# Binder variants for a Lactobacillaceae group-specific protein

The target was a group-specific protein from Lactobacillaceae.

Target sequence: MNTTTKAFYIAGSFKMVRLVNTLADKLTSNGFSRTYDWSNNQAQPTLTELHDIAYAEYQGIVACDFFVFVFPGGKGANIEFGIATALNKPIYIFDTTNALEEPESTSTFYLMDHVHRFYGTADEFSDYVSSRNSSIFSNHP

Starting minibinder: SLMFTPEEIALFERIKAGNYTEADNRRLRDVLKEAVPGVFKGIRDDELLTEAQVRFAVWLYNR

Computed backbone of the complex, before any changes:
Amino acid sequence: MNTTTKAFYIAGSFKMVRLVNTLADKLTSNGFSRTYDWSNNQAQPTLTELHDIAYAEYQGIVACDFFVFVFPGGKGANIEFGIATALNKPIYIFDTTNALEEPESTSTFYLMDHVHRFYGTADEFSDYVSSRNSSIFSNHP
Amino acid sequence: SLMFTPEEIALFERIKAGNYTEADNRRLRDVLKEAVPGVFKGIRDDELLTEAQVRFAVWLYNR
């Protein structure tokens, strides 16, 4: 494994969980590391367990080199987007609707310079994100 | 079909509303075991979801 391998956090609504995990698998197959899998949690829904999940999610965002957002997101994914923004993480939005390019359908925060919106197939998005995050300075002959 | 289908969405809405049958519970179990196997891997194919697990599924759905 490349010692400069980048890590990612991926956010999305539960309604999109199959797509979220498909994209995570594609990025992992390309050599990136997922910092936290929020869909693989065994927790019961007590406030104590939700508290612990929140800190695990937060630490996953802190640890990532880039943040992936599957749009449209739920309340959790949008909060995490805000955390990633505050931490100056590069953000890649997979826009499943193409709505983010329309002023009446987007949010001002999705238009910030660190946010890279993409509309296309999951394979195209995976290739796009991977090419932008390939280490240029690792494994040079 | 990487999004939940209209049938799966309707199921989640019945579960959320509390208007669900034993058959709905079994269907929800099957959907969750496929979509989030790590969360529900300990549930046998012949078991119903507990009330706590159903509540957690609603929490996930609203996340």
């Amino acid at each position: 494994m490349n010692t400069t391998t980048k890590a990612f956090y991926i956010a999305g609504s539960f309604k999109m969980v199959r797509l979220v995990n498909t994209l995570a698998d594609k990025l992992t197959s390309n050599g990136f590391s997922r910092t936290y899998d929020w869909s693989n949690n065994q927790a019961q829904p007590t406030l104590t367990e939700l508290h612990d999940i929140a800190y695990a999610e937060y630490q996953g965002i802190v640890a990532c080199d880039f943040f992936v957002f599957v749009f449209p997101g739920g309340k959790g994914a949008n909060i995490e987007f805000g955390i990633a923004t505050a931490l100056n993480k590069p953000i890649y939005i997979f826009d499943t609707t193409n709505a983010l390019e329309e002023p009446e359908s987007t949010s001002t925060f999705y238009l910030m310079d660190h946010v890279h919106r993409f509309y296309g197939t999951a394979d195209e998005f995976s290739d796009y994100v991977s090419s932008r995050n390939s280490s240029i300075f690792s494994n040079h002959p | 079909s990487l999004m939940f289908t209209p049938e799966e969405i309707a199921l989640f809405e019945r579960i959320k509303a509390g208007n669900y049958t034993e058959a709905d519970n079994r269907r929800l179990r099957d959907v969750l075991k496929e979509a989030v196997p790590g969360v529900f891997k300990g549930i046998r194919d012949d078991e119903l979801l507990t009330e706590a697990q159903v509540r957690f599924a609603v929490w996930l759905y609203n996340r």

All structures and binding effects here were computed, not measured, and may be mistaken.

## Phenylalanine 4 to tyrosine

The binder's Phe4 sat in a loop against the target's Phe14, Lys15 and Arg18. The prediction was that tyrosine weakened binding. No reliable pose emerged, but the added hydroxyl may have been costly to bury.

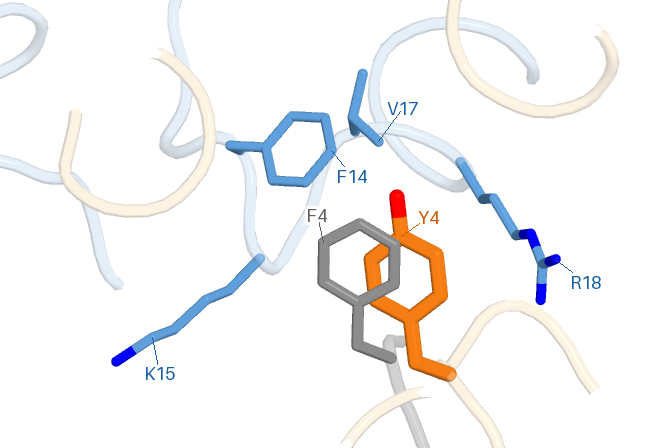
Phenylalanine 4 to tyrosine, with the old side chain gray, the new one orange, and target Phe14, Lys15, Val17 and Arg18 blue. Here and below, any dashes link polar atoms that lie close in one sampled model; the text follows the consensus of the predictions, so the two can differ.

## Leucine 60 to valine, arginine 63 to serine

Leu60, in the binder's third helix, touched target Phe14. The terminal Arg63 lay against target Trp38, formed salt bridges with Glu57 and Glu80, and hydrogen-bonded to Lys75 backbone to backbone. Against the parent, this design was predicted to be worse. Its pose was uncertain, though serine lacks the charge for those bridges.

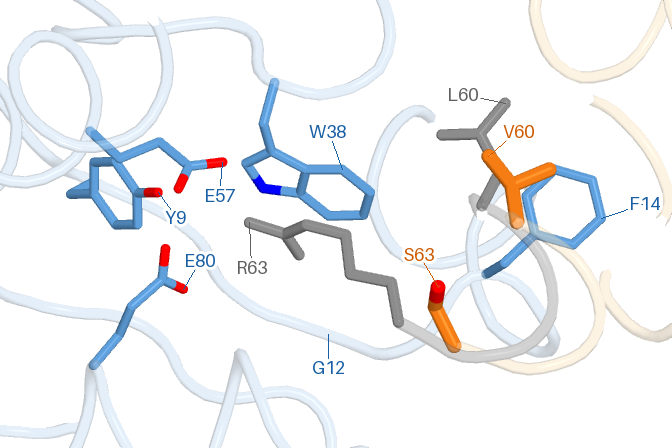
Arginine 63 to serine and leucine 60 to valine, with target Phe14, Trp38, Glu57 and Glu80.

## Leucine 60 to valine, asparagine 62 to arginine

In the binder's third helix, Leu60 met target Phe14, while Asn62 only grazed target Lys75. The computed verdict was a loss. Valine may have been too short to reach Phe14, but there was no dependable pose, and neither replacement was tested alone.

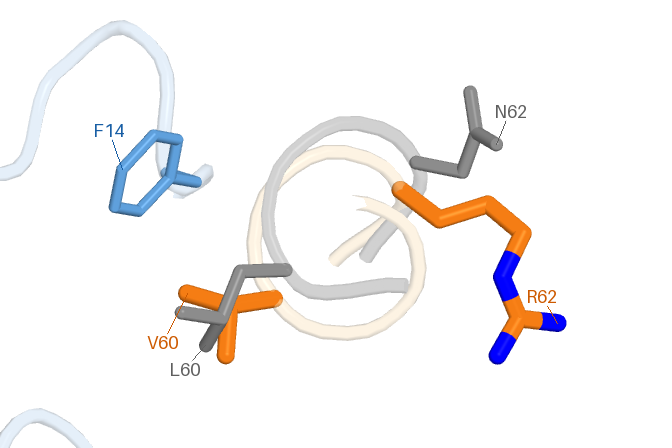
Leucine 60 to valine and asparagine 62 to arginine, with target Phe14.

## Phenylalanine 4 to arginine, valine 39 to isoleucine

Both were binder loop residues, Phe4 resting on target Phe14, Lys15 and Arg18, and Val39 on target Asn40 and Asn41. The pair was expected to weaken binding. The binder could not be placed confidently, perhaps because target Lys15 and Arg18 repelled the new positive charge.

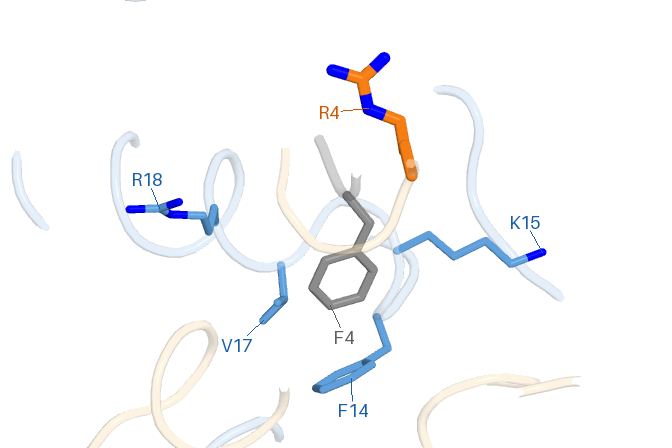
Phenylalanine 4 to arginine, beside target Phe14, Lys15, Val17 and Arg18.

## Valine 36 to tyrosine, phenylalanine 56 to isoleucine

The binder's loop residue Val36 touched target Phe14 and Val17, and its third-helix Phe56 touched target Ala43 and Pro45. Relative to the parent, the prediction was far worse. The pose was unresolved, so crowding by tyrosine and loss of the flat Phe56 ring were only possible explanations.

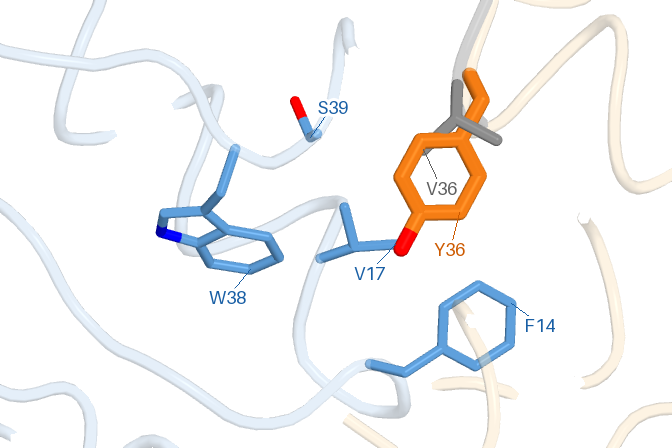
Valine 36 to tyrosine, near target Phe14, Val17, Trp38 and Ser39.

## Glutamate 34 to tryptophan, alanine 35 to arginine

In the binder's second helix, Glu34 formed a salt bridge with target Arg18, and Ala35 brushed target Val17, Arg18 and Asn21. The modelled result was a loss. No trustworthy pose came out, but removing an acid and adding a positive charge near Arg18 probably suited it poorly.

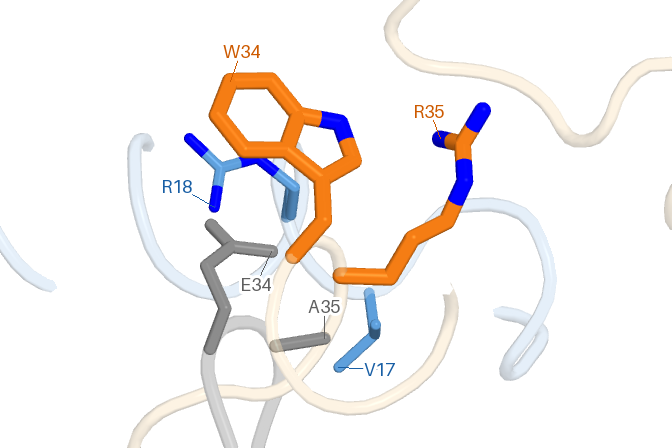
Alanine 35 to arginine and glutamate 34 to tryptophan, with target Val17 and Arg18.

## Glutamate 8 to arginine, leucine 32 to tyrosine

Glu8, in the binder's first helix, also paired with target Arg18, while Leu32, in the second, leaned on target Phe14. Together the replacements were predicted to weaken binding greatly. The placement was unreliable; charge reversal near Arg18 or extra bulk beside Phe14 could have been responsible.

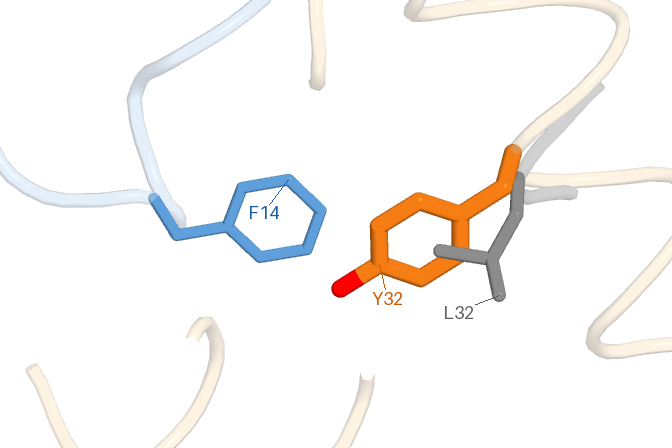
Leucine 32 to tyrosine, laid onto the parent's pose beside target Phe14.

## Alanine 35 to leucine

From the binder's second helix, Ala35 scarcely reached target Val17, Arg18 and Asn21. Compared with the parent, leucine was predicted to be far better, and this design became the new parent.

Leu35 nestled against target Phe14, Val17 and Arg18, probably filling hydrophobic space that a methyl group left empty. That apparently outweighed binder Phe4, Ile9 and Val36 losing touch with target Arg18, Lys15 and Val17, respectively.

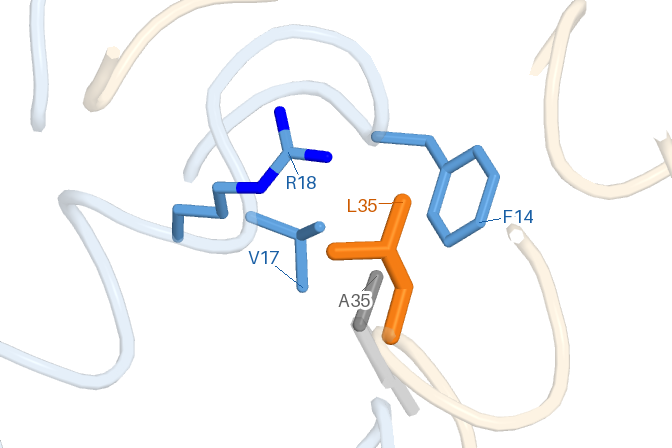
Alanine 35 to leucine, with target Phe14, Val17 and Arg18.

## Leucine 2 to phenylalanine

Leu2, in the binder's opening loop, rested on target Leu19. The verdict was a predicted loss. The ring additionally reached target Arg18 and Thr22, but binder Phe4 lost its backbone hydrogen bond with target Lys15, and binder Leu32 left target Phe14. Those shifts may have cost more than the new contacts offered.

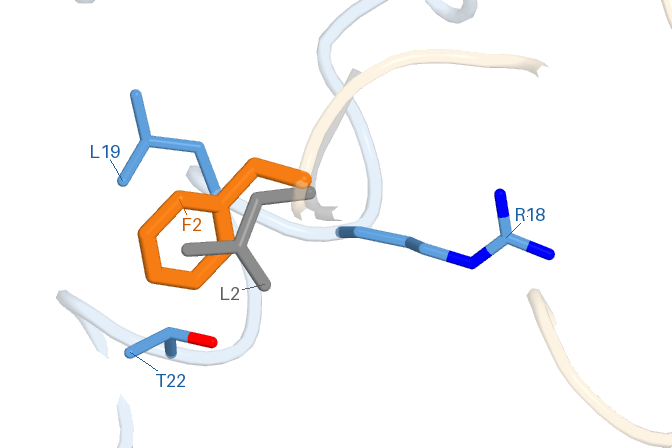
Leucine 2 to phenylalanine, beside target Arg18, Leu19 and Thr22.

## Leucine 35 to methionine

The binder's Leu35 spanned target Phe14, Val17 and Arg18. Methionine was expected to weaken binding. It kept Phe14 and Val17 but missed Arg18, suggesting that a flexible, unbranched chain fitted less snugly than a branched one.

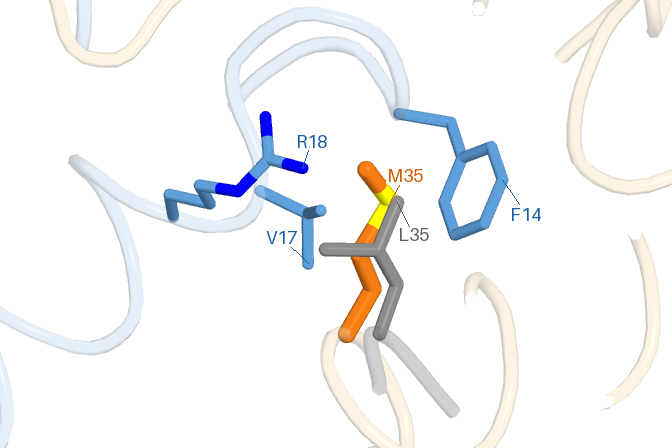
Leucine 35 to methionine, with target Phe14, Val17 and Arg18.

## Glycine 38 to proline, tyrosine 61 to leucine

The binder's loop Gly38 made a backbone hydrogen bond to target Asn40, and its third-helix Tyr61 lay along target Lys15. Against the parent, the computed outcome was worse. Proline touched Asn40 without that bond, and leucine met target Phe14 instead of Lys15. Binder Phe12 and Leu32 lost Phe14, so disturbed packing around that ring may have contributed.

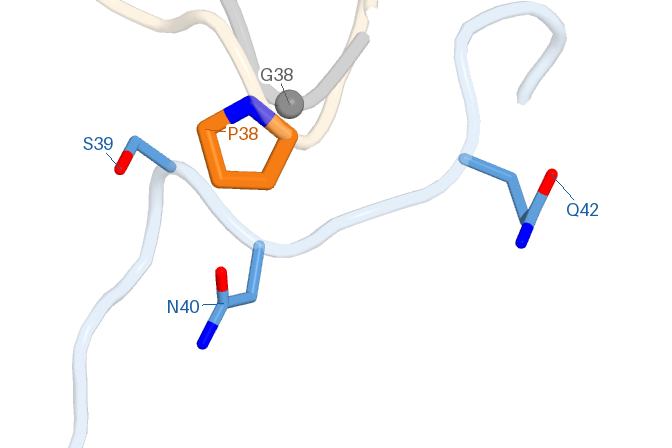
Glycine 38 to proline, near target Ser39, Asn40 and Gln42.

## Glutamate 8 to tryptophan, arginine 63 to proline

Binder Glu8 paired with target Arg18, while binder Arg63 engaged target Trp38, Glu57, Glu80 and the Lys75 backbone. The modelled verdict was a large loss. No pose was convincing, plausibly because neither new residue could form a salt bridge.

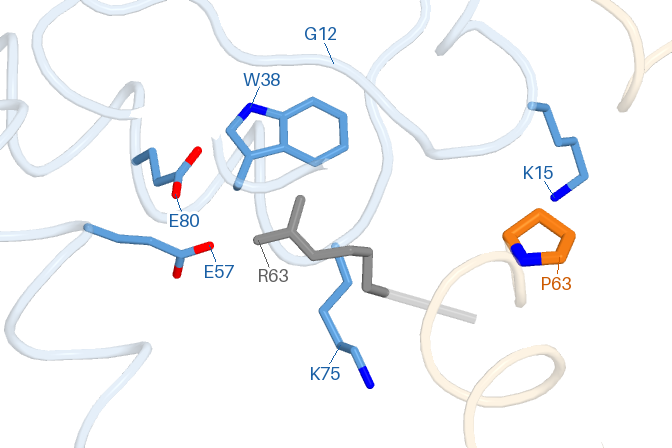
Arginine 63 to proline, laid onto the parent's pose near target Trp38, Glu57, Lys75 and Glu80.

## Leucine 35 to valine, valine 39 to glycine

Binder Leu35 covered target Phe14, Val17 and Arg18, whereas the loop's Val39 by then only skimmed target Asn41 and Gln42. The prediction was that the pair strengthened binding, and both were carried forward.

Val35 kept leucine's partners and added a backbone hydrogen bond to target Asn21. Gly39's backbone bonded to target Asn40 and Gln42. Binder Phe4 also gained target Val17 and Arg18. A compact branch and a more pliable loop may have allowed a closer fit, though their contributions could not be separated.

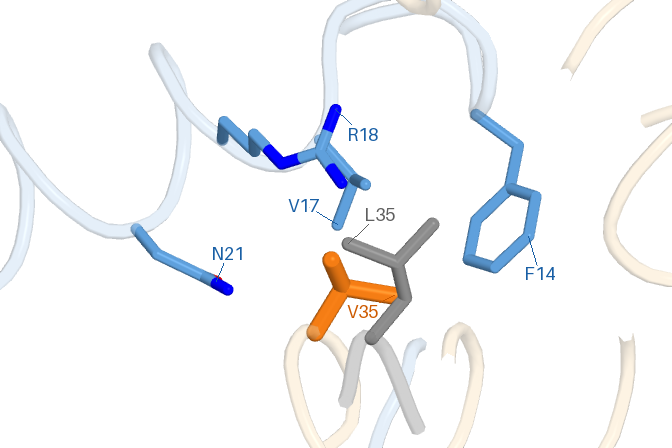
Leucine 35 to valine, with target Phe14, Val17, Arg18 and Asn21.

## Valine 35 to alanine, glycine 39 to threonine

Binder Val35 contacted target Phe14, Val17, Arg18 and Asn21, and binder Gly39 bonded to target Asn40 and Gln42. Next to the parent, this design was predicted to be worse. Threonine hydrogen-bonded to the backbones of target Ser39 and Asn41, but alanine hardly reached the target. Reopening the gap at position 35 was a likely cost.

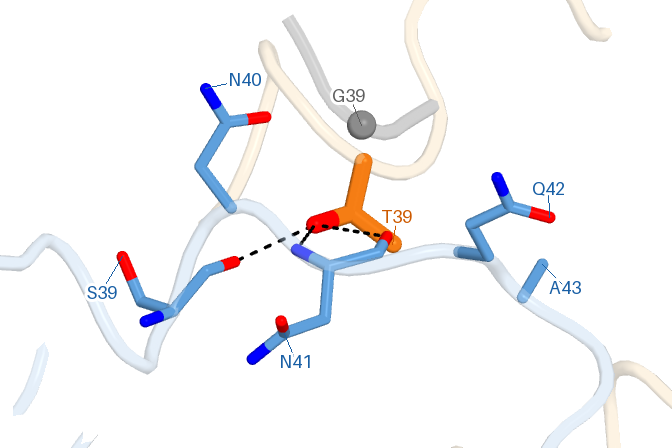
Glycine 39 to threonine, beside target Ser39, Asn40, Asn41 and Gln42.

## Leucine 2 to tryptophan, lysine 41 to glycine

Of these binder loop residues, Leu2 touched target Leu19 and Lys41 had no consistent partner. The computed verdict was a gain, making this design the parent.

Trp2 spread across target Arg18, Leu19 and Thr22, Gly41 grazed target Gln42, and binder Arg63 gained a hydrogen bond to the target's Gly12 backbone. Phenylalanine at position 2 had reached the same residues and fared worse, so those contacts alone did not explain the gain. The larger ring or the glycine's flexibility might have helped.

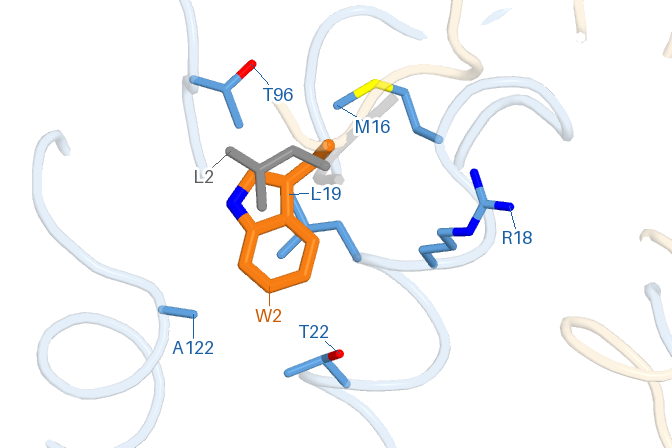
Leucine 2 to tryptophan, with target Met16, Arg18, Leu19 and Thr22.

## Glutamate 34 to tyrosine, glycine 41 to threonine

Binder Glu34 held a salt bridge to target Arg18, and binder Gly41 lightly touched target Gln42. These replacements were expected to weaken binding sharply. Tyrosine lay against Arg18 without balancing its charge, while threonine still only brushed Gln42. The missing bridge probably mattered, and binder Val35 also lost its bond to target Asn21.

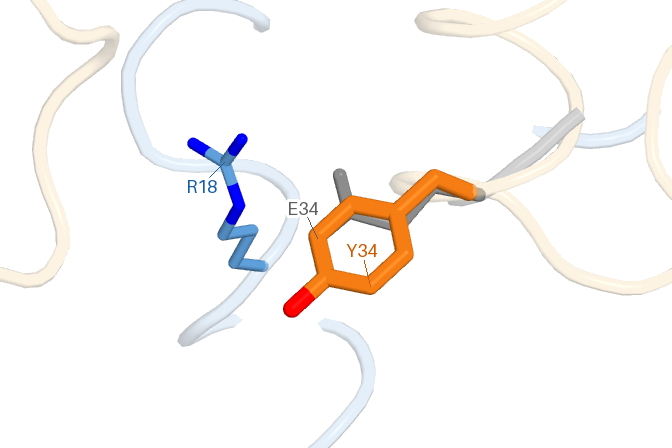
Glutamate 34 to tyrosine, beside target Arg18.

## Isoleucine 9 to glutamine, valine 36 to asparagine

The binder's first-helix Ile9 rested on target Lys15, and its loop Val36 on target Ser39. Against the parent, the prediction was far worse. Gln9 made no lasting contact, while Asn36 touched target Ser39 and Asn40. Trading hydrophobic side chains for amides may have loosened the packing, although the contacts hardly explained so large a drop.

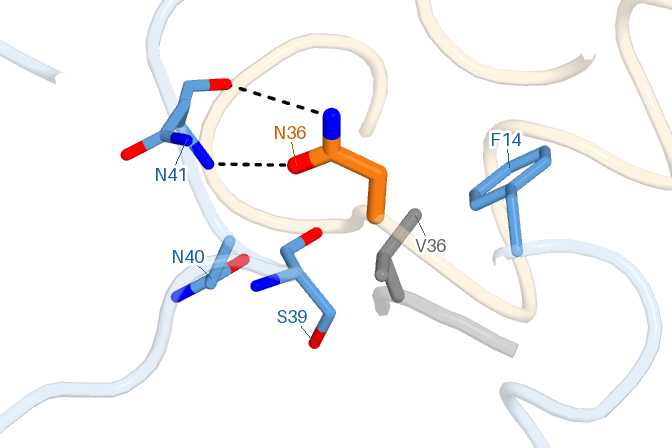
Valine 36 to asparagine, near target Phe14, Ser39, Asn40 and Asn41.

## Leucine 60 to tyrosine

Leu60 met target Phe14 from the binder's third helix. The modelled result was a loss. Tyrosine kept Phe14 and hydrogen-bonded to target Asn41, but binder Arg63 lost target Gly12 and Trp38. The bulkier residue may have nudged that arginine out of place.

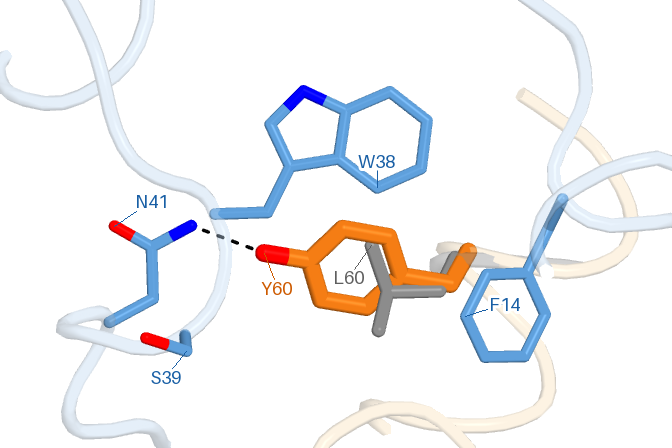
Leucine 60 to tyrosine, with target Phe14, Trp38, Ser39 and Asn41.

## Glutamate 8 to tyrosine, arginine 63 to lysine

Binder Glu8 bridged to target Arg18, and binder Arg63 contacted target Gly12, Trp38, Glu57 and Glu80. The pair was predicted to weaken binding greatly. Tyr8 found no stable partner, and Lys63 retained Trp38 and the glutamates but lost the Gly12 bond. Binder Val35 also lost target Phe14 and Asn21. Either the missing acid or lysine's smaller hydrogen-bonding group could have contributed.

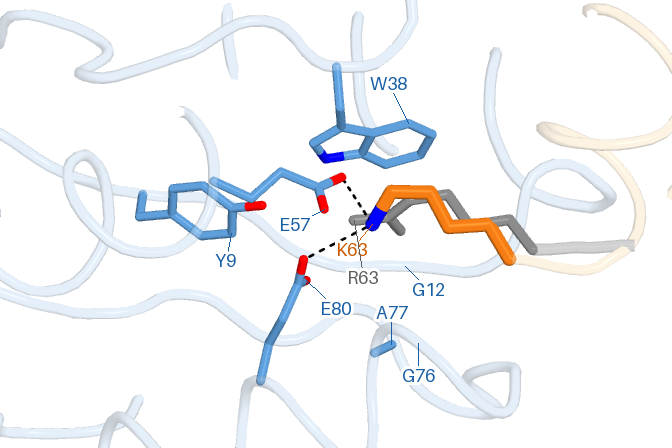
Arginine 63 to lysine, with target Gly12, Trp38, Glu57 and Glu80.

## The best design

The top-ranked design differed from the start by leucine 2 to tryptophan, alanine 35 to valine, valine 39 to glycine and lysine 41 to glycine. It was predicted to be far better than the start, with a confidently modelled interface.

Final sequence: SWMFTPEEIALFERIKAGNYTEADNRRLRDVLKEVVPGGFGGIRDDELLTEAQVRFAVWLYNR

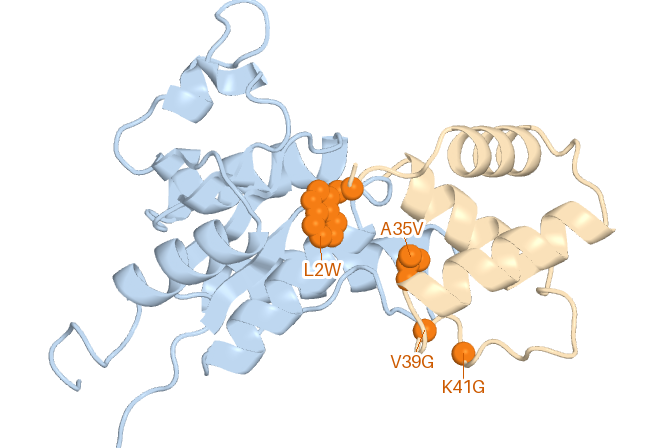
The whole final complex, with the target pale blue, the binder pale orange and side chains differing from the start as orange spheres.

## What this target wants from a binder

The predictions favored hydrophobic cover around target Phe14, supplied by binder Phe4, Phe12, Leu32, Val35 and Leu60, with Ile9 and Tyr61 against neighboring target Lys15. The clearest preference was a branched hydrophobic side chain at binder position 35, where leucine beat alanine and methionine, and valine did well alongside Gly39. Tyrosine was disfavored at positions 4 and 60.

They also favored complementary charges: binder Glu8 and Glu34 for target Arg18, and binder Arg63 for target Glu57 and Glu80. Every design that replaced one of these ranked lower, though always with another replacement present. The support for binder Trp2 and glycines at 39 and 41 likewise came from paired replacements.

Overall, the predictions argued against new positive charge near target Arg18, polar substitutes for hydrophobic contacts, and larger side chains that gained contacts at their neighbors' expense.